# A helical minibinder against a putative pre-16S rRNA nuclease

The starting design is a 72-residue minibinder with three helices. Helix 1 lies across the target, a putative pre-16S rRNA nuclease from Chloroflexineae, while helices 2 and 3 meet the edges of the site. All structures and binding verdicts here come from computation, not measurement.

Target sequence: MNLTNEQTILGLDVGERRIGVAISDASARIAAPLTTIAAHPPERAIAQIARLVAERGVTRVVVGLPLTMRGEHGPQAVAVQRFADALAAALTCSVEMFDERLTSVAAEQMLRNLGLKPAKIKEQIDQVAASIILQDYLDAKAQREQRRGDS

Starting binder: MSREDRREREARLNRKLDFEFTIMAWLLGFKDVEVIAAMEEGFSKKSIKEKKKILELAKEAYKEREKARGLQ

Predicted complex (target, then binder):
């Protein structure tokens, strides 16, 4: 009944052709890969995300923002922001952007350490990348909550 | 370094190992619900040393599965 502390969060890695999707547990502690969907047409992608949000009781969607290493909004970041704006207009839950510059470096290192060969398994890499974005977001959120709880 | 700083670093390491487990389990064919359940019931409660052992075994299993599938 009382679900005030339940917060399932969806994480998105929005690419030109595909969108990687990750999901958190109900306590927003751990991210797991969920699925990969086609990015085009964007209306269909948005409908698929809205269905996932409804089916899984998602309370927040986190979208990775692919800034350049200098922190600039390149064409990819502009396109992702436009998609996120359209998504936010279609959903009743919040949509939040999350800077993925540092996450991309960590993701590459993790994939190498696991022995993954990204050139051949692009669909899995999209889901894993979305998971990494979401997990980094969850870790940052947990740190803020832990510090406030100590006061 | 303060005791608080050490706790924060240890907590980050624990979360990192938890997450690496979720990725390895997914690569080995487990679904999100099975992975999340395993985290809630057992893996997250293990020591750092135990988690590292499990992750090394998972990496070995993944390499053997990829070798058997003919993927390089």
């Amino acid at each position: 009944m009382n679900l005030t502390n339940e917060q399932t969060i969806l994480g998105l890695d929005v690419g030109e052709r595909r969108i990687g999707v990750a999901i958190s547990d109900a306590s927003a502690r751990i991210a797991a890969p969920l699925t990969t969907i086609a990015a085009h047409p964007p209306e269909r992608a948005i409908a698929q995300i809205a269905r996932l949000v409804a089916e899984r009781g998602v309370t927040r969607v986190v979208v990775g923002l692919p800034l350049t290493m200098r922190g600039e909004h390149g064409p990819q970041a502009v396109a992702v922001q436009r998609f996120a704006d359209a998504l936010a207009a279609a959903l009743t839950c919040s949509v939040e952007m999350f800077d993925e510059r540092l996450t991309s470096v960590a993701a590459e290192q993790m994939l190498r350490n696991l022995g993954l060969k990204p050139a051949k398994i692009k669909e899995q890499i999209d889901q894993v990348a979305a998971s990494i974005i979401l997990q980094d977001y969850l870790d940052a959120k947990a740190q803020r909550e832990q510090r406030r709880g100590d006061s | 370094m303060s005791r608080e700083d050490r706790r924060e670093r240890e907590a980050r390491l624990n979360r990192k190992l938890d997450f690496e487990f979720t990725i390895m389990a997914w690569l080995l064919g487990f679904k999100d619900v099975e992975v999340i359940a395993a985290m809630e019931e057992g893996f997250s409660k293990k020591s750092i040393k135990e988690k590292k052992k499990i992750l090394e075994l998972a990496k070995e299993a993944y390499k053997e599965r990829e070798k058997a599938r003919g993927l390089q």

Binder F19 and I23 sit on a largely hydrophobic surface around target M110. Binder T22 rests against target I30, and binder R15 forms a salt bridge with target D139. Each candidate makes replacements in the template, meaning the best design so far.

## Helix 1 and the surface beneath it

We begin with R15E+M24Q+Q72M, which is predicted to reduce binding sharply. No reliable pose emerges. Glutamate would put a negative charge near target D139, and glutamine would make the contact with target L114 more polar. Either could be responsible, while binder position 72 has no stable contact to lose.

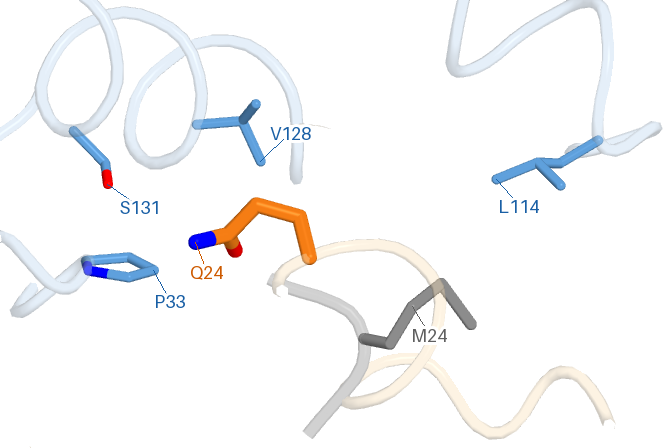
M24Q beside target P33, L114 and V128, with the old side chain gray, the new one orange and target residues blue. These views use one predicted model apiece and draw its polar contacts as dashes; the text counts only contacts that most of the models share.

For F19H+D32Y, predicted affinity stays about level. Histidine keeps most of the phenylalanine's contacts, losing target M110 but hydrogen bonding to target S131. Tyrosine trades a salt bridge with target R56 for packing against target I23 and A32 and a hydrogen bond to the backbone of target S24. These exchanges may balance, and the template is unchanged.

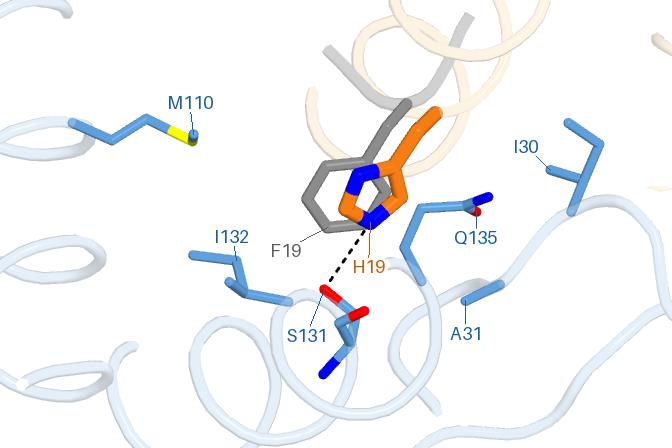
F19H among target A31, M110, S131, I132 and Q135.

In modelled binding, R3E+T22V is a large step backward. Binder R3 has no lasting target partner, and T22 lies against target I30. Valine merely swaps a hydroxyl for a methyl, yet the binder cannot be placed with confidence. The contacts do not explain this.

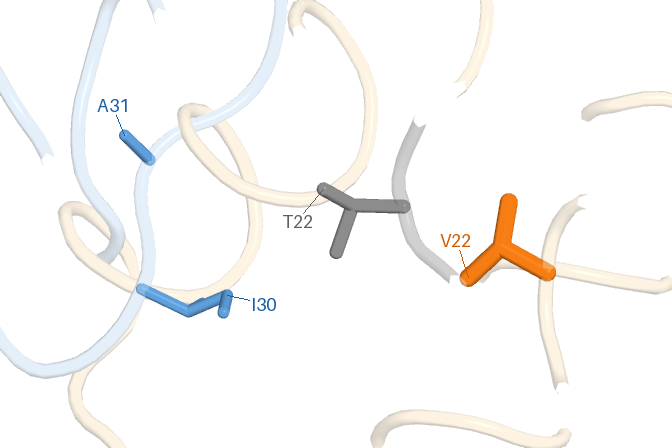
T22V laid onto the template's pose, near target I30 and A31.

The computed call on F19T+T22W+W26I is strongly unfavorable. One aromatic ring leaves the surface around target M110, another leaves target P33 and Q127, and a bulky one arrives beside target I30. Lost packing or crowding could account for the lack of a settled pose.

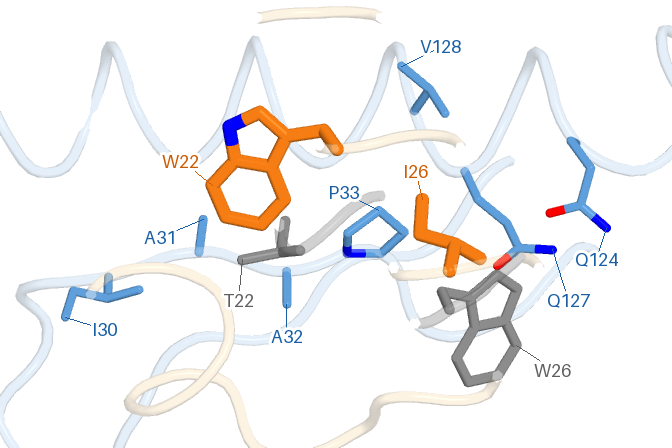
W26I and T22W with target I30, P33, Q124 and Q127.

The predicted effect of E4H+I23Q+E66M is strongly negative, and the pose is uncertain. Binder I23 normally nestles among target P33, M110, L114 and V128, where burying a polar amide is probably costly. However, the candidate also removes the charge that pairs binder E4 with target R147.

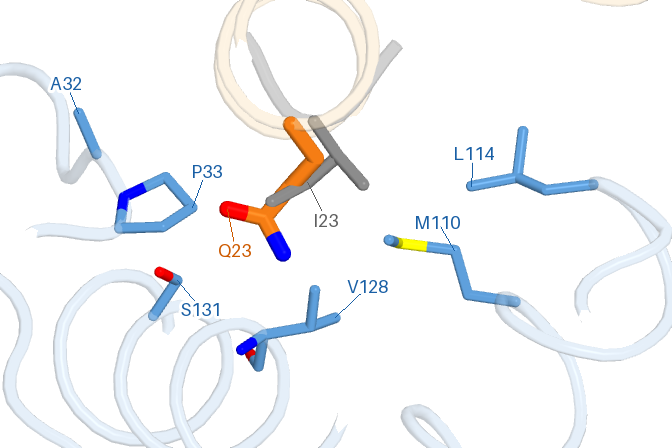
I23Q laid onto the template's pose, among target P33, M110, L114 and V128.

There is reason to expect that R15K+T22V makes binding much weaker. Lysine keeps the positive charge that faces target D139, but no dependable pose results. T22V has now appeared in two poor candidates, which makes it suspect, although neither tests it alone.

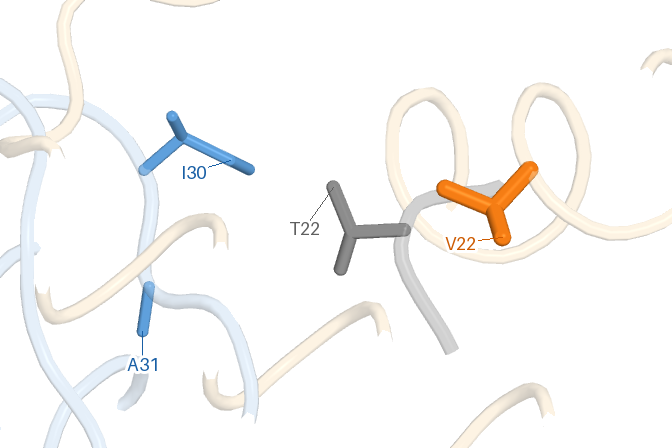
T22V overlaid on the template's pose beside target I30 and A31.

## The faces of helices 1 and 2

Next comes I23V+E40W, predicted to enhance binding greatly. The smaller valine retains only target M110. Tryptophan removes a negative charge near target D25 and lies against target R29 and I30. The binder shifts, bringing its V33 against target S24, D25 and A32, while its D32 loses the bridge to target R56. Less repulsion and better coverage of this loop are plausible reasons, but neither replacement is isolated. This candidate becomes the template.

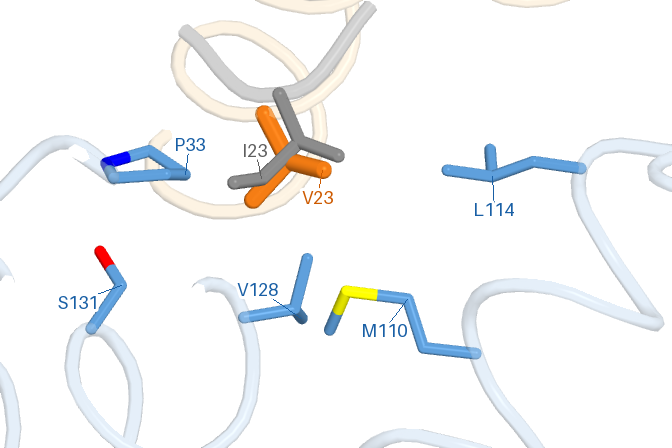
I23V with target P33, M110, L114 and V128.

With T22I+M24I, computed affinity holds roughly steady, so neither is kept. Binder I22 touches target I30 and adds A32, while binder I24 preserves the contact with target L114. Since isoleucine is tolerated here, the threonine hydroxyl does not seem essential, and the earlier T22V results remain unexplained.

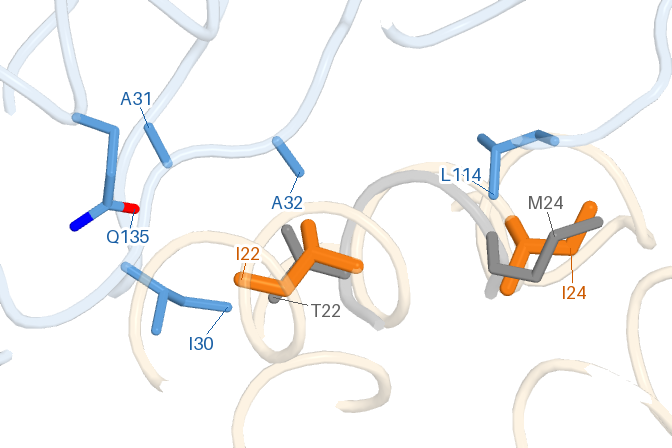
T22I and M24I with target I30, A32 and L114.

L27K+A37L+K63N is a major setback in predicted binding. The template's L27 packs against target L116 and Q124, and its small A37 against target D25 and I30. A charge at the first site or a branched side chain at the second may fit badly, but there is no trustworthy pose to check.

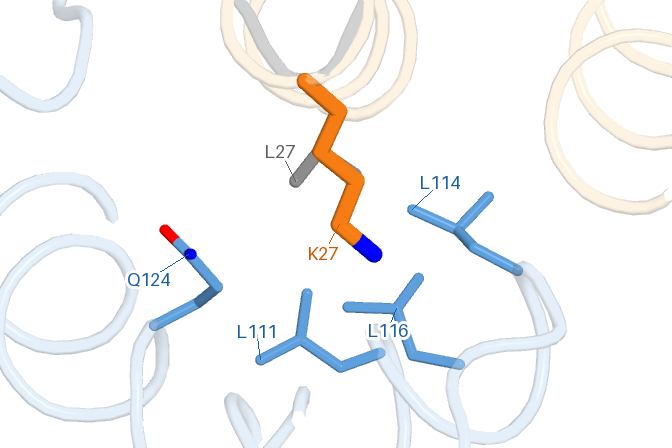
L27K laid onto the template's pose, near target L111, L114, L116 and Q124.

For R15K+V23W+Q72D, the modelled verdict is unfavorable. Tryptophan reaches beyond target M110 to P33, L111 and V128, while the other replacements alter marginal contacts. The large ring may be an awkward fit, and more contact need not mean a better design.

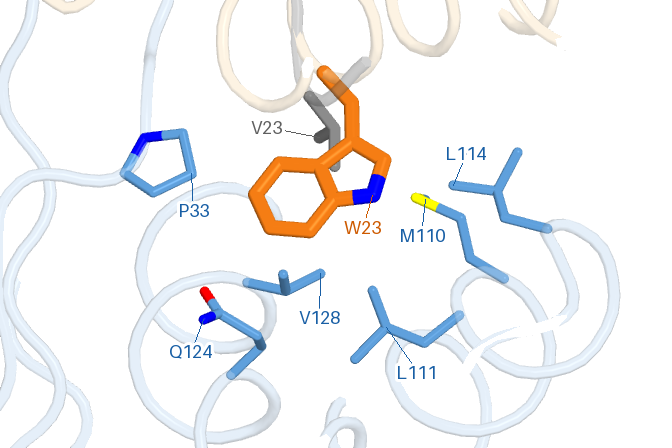
V23W among target P33, M110, L111 and V128.

The expected effect of V23M+A37K+S44H on binding is positive, and all three enter the template. Flexible methionine keeps target M110 and extends to P33, V128 and S131. Lysine forms a salt bridge with target D25 and a hydrogen bond with target S27. Histidine only grazes target R29, which loses its bridge to binder E41. Fuller packing, the new polar contacts or both could supply the gain.

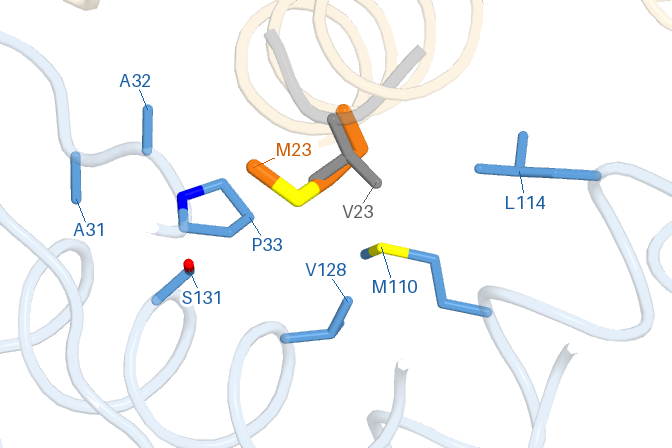
V23M among target P33, M110, V128 and S131.

## The target loop from D25 to I30

We can expect T22R+K37E to weaken binding. Glutamate bridges to target R29, but puts a like charge beside target D25. Arginine hydrogen bonds to target Q135 and the backbone of target A31, while binder R15, F19 and M23 each lose some packing. Repulsion and disturbance along helix 1 are both possible causes.

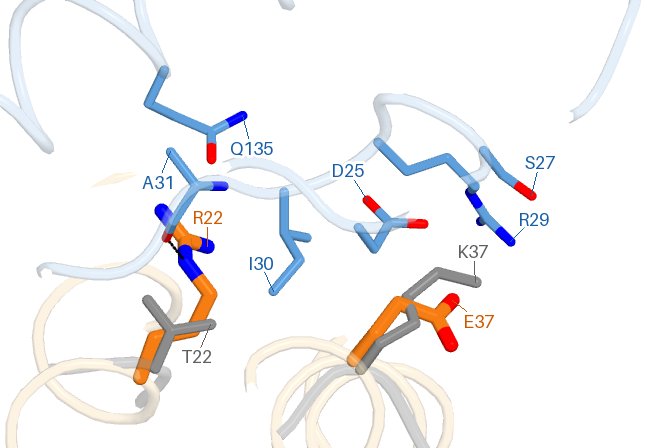
K37E and T22R with target D25, R29, A31 and Q135.

Turning to K37A+H44R, the prediction is little change in binding, and the template stands. Alanine gives up the polar bonds to target D25 and S27, and arginine finds no regular partner. Binder E41 regains its bridge to target R29, perhaps compensating. The lysine's salt bridge therefore looks dispensable.

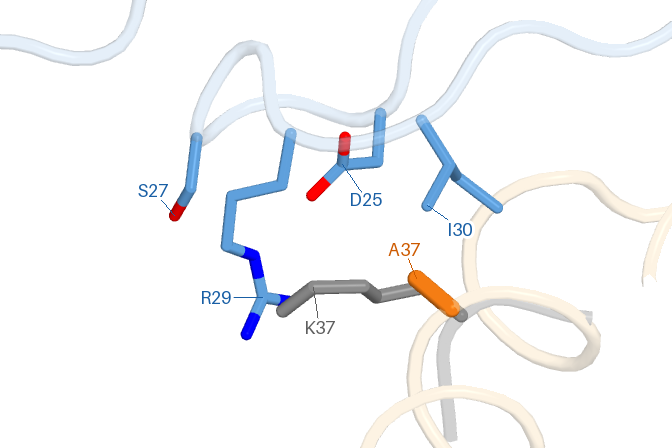
K37A beside target D25, S27, R29 and I30.

For M24V+K37R+K59R, modelled affinity remains about level, and nothing is carried forward. Binder R37 reproduces the lysine's bonds to target D25 and S27, though it approaches the like-charged target R29. Binder V24 and R59 both stay against target L114.

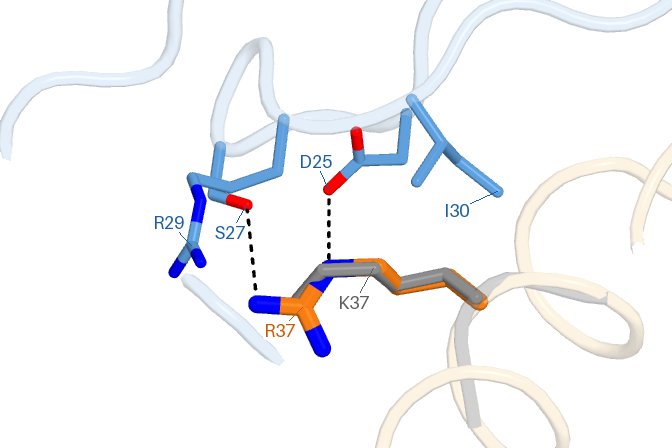
K37R beside target D25, S27, R29 and I30.

## The patch around target M110

In predicted binding, F19L+L27K is a step backward. Leucine loses target S131, and binder M23 loses target V128. Lysine still touches target L116 and adds a hydrogen bond to target Q124. Thinner central packing or a charge beside a hydrophobic residue may outweigh that bond.

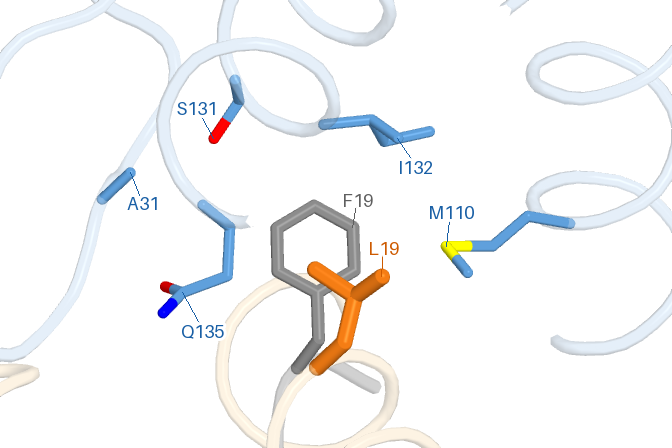
F19L with target M110, S131, I132 and Q135.

The computed call on D5E+M23I is neutral, so the template keeps methionine. Binder position 5 makes no stable contact either way. Isoleucine holds target P33 and M110 and exchanges V128 and S131 for L114, suggesting that either medium-sized hydrophobic side chain can serve.

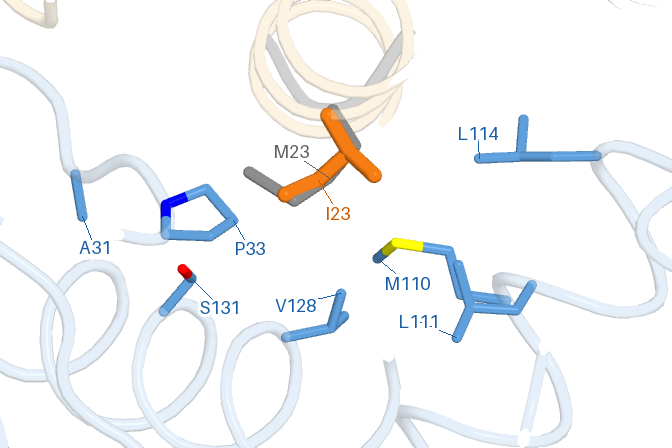
M23I among target P33, M110, L114, V128 and S131.

The modelled effect of M23H+Y62M is strongly negative. The pose changes, and neither new residue stays in touch with the target. Binder position 23 loses its hydrophobic seat and position 62 loses target L116. As with the candidate containing I23Q, polarity at position 23 is a likely but unproven cause.

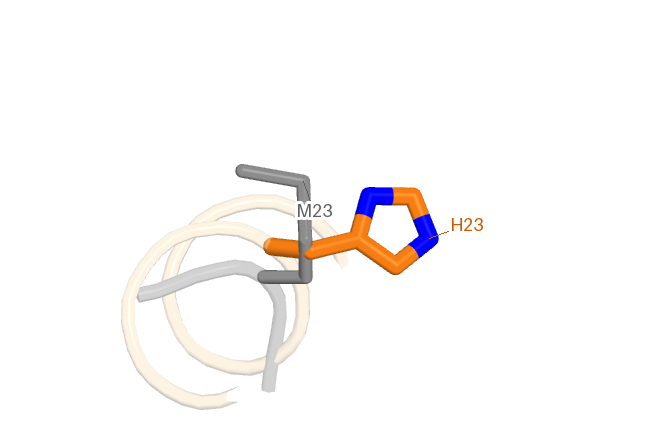
M23H, with the template binder laid onto the candidate's pose.

R15H+F19I+Y62W is expected to make binding weaker. Histidine hydrogen bonds to target D139 and tryptophan keeps target L116, but isoleucine loses target S131 and I132. Together with the earlier variants, this suggests that a flat ring suits binder position 19.

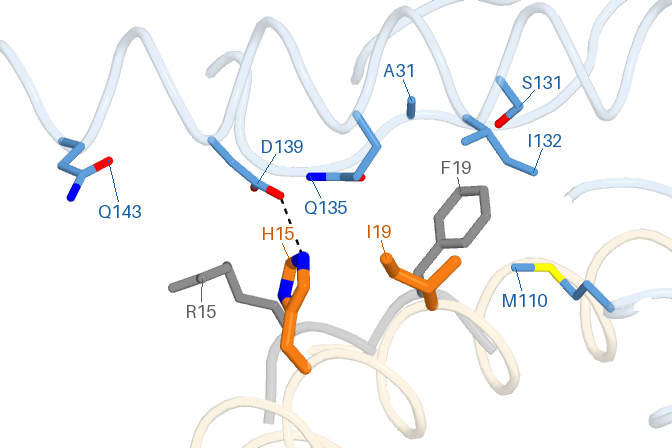
F19I and R15H with target M110, S131, I132, Q135 and D139.

## The interface as a whole

The best design is the template produced by V23M+A37K+S44H. It differs from the start by I23M+A37K+E40W+S44H and is predicted to bind far better, with a confidently modelled interface.

Final binder: MSREDRREREARLNRKLDFEFTMMAWLLGFKDVEVIKAMWEGFHKKSIKEKKKILELAKEAYKEREKARGLQ

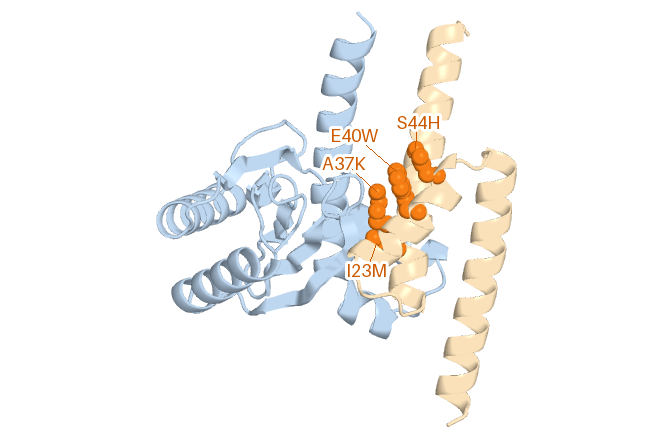
The final complex, with the target pale blue, the binder pale orange and side chains that differ from the start as orange spheres.

Because every candidate combines replacements, preferences at single positions are inferences. On binder helix 1, the predictions favor a ring at 19, phenylalanine or histidine, against target S131, I132 and Q135. They favor methionine or isoleucine at 23, against target P33 and M110, although valine is workable. Binder T22, W26 and L27 complete this face, and position 24 accepts several hydrophobic side chains against target L114.

On helix 2, the favored arrangement covers the target loop with binder V33, I36 and W40, while position 37 accepts lysine, arginine or alanine. The predictions argue against acidic residues at binder 37 or 40 near target D25, polar or very bulky residues at 23, loss of the ring at 19, and lysine at 27.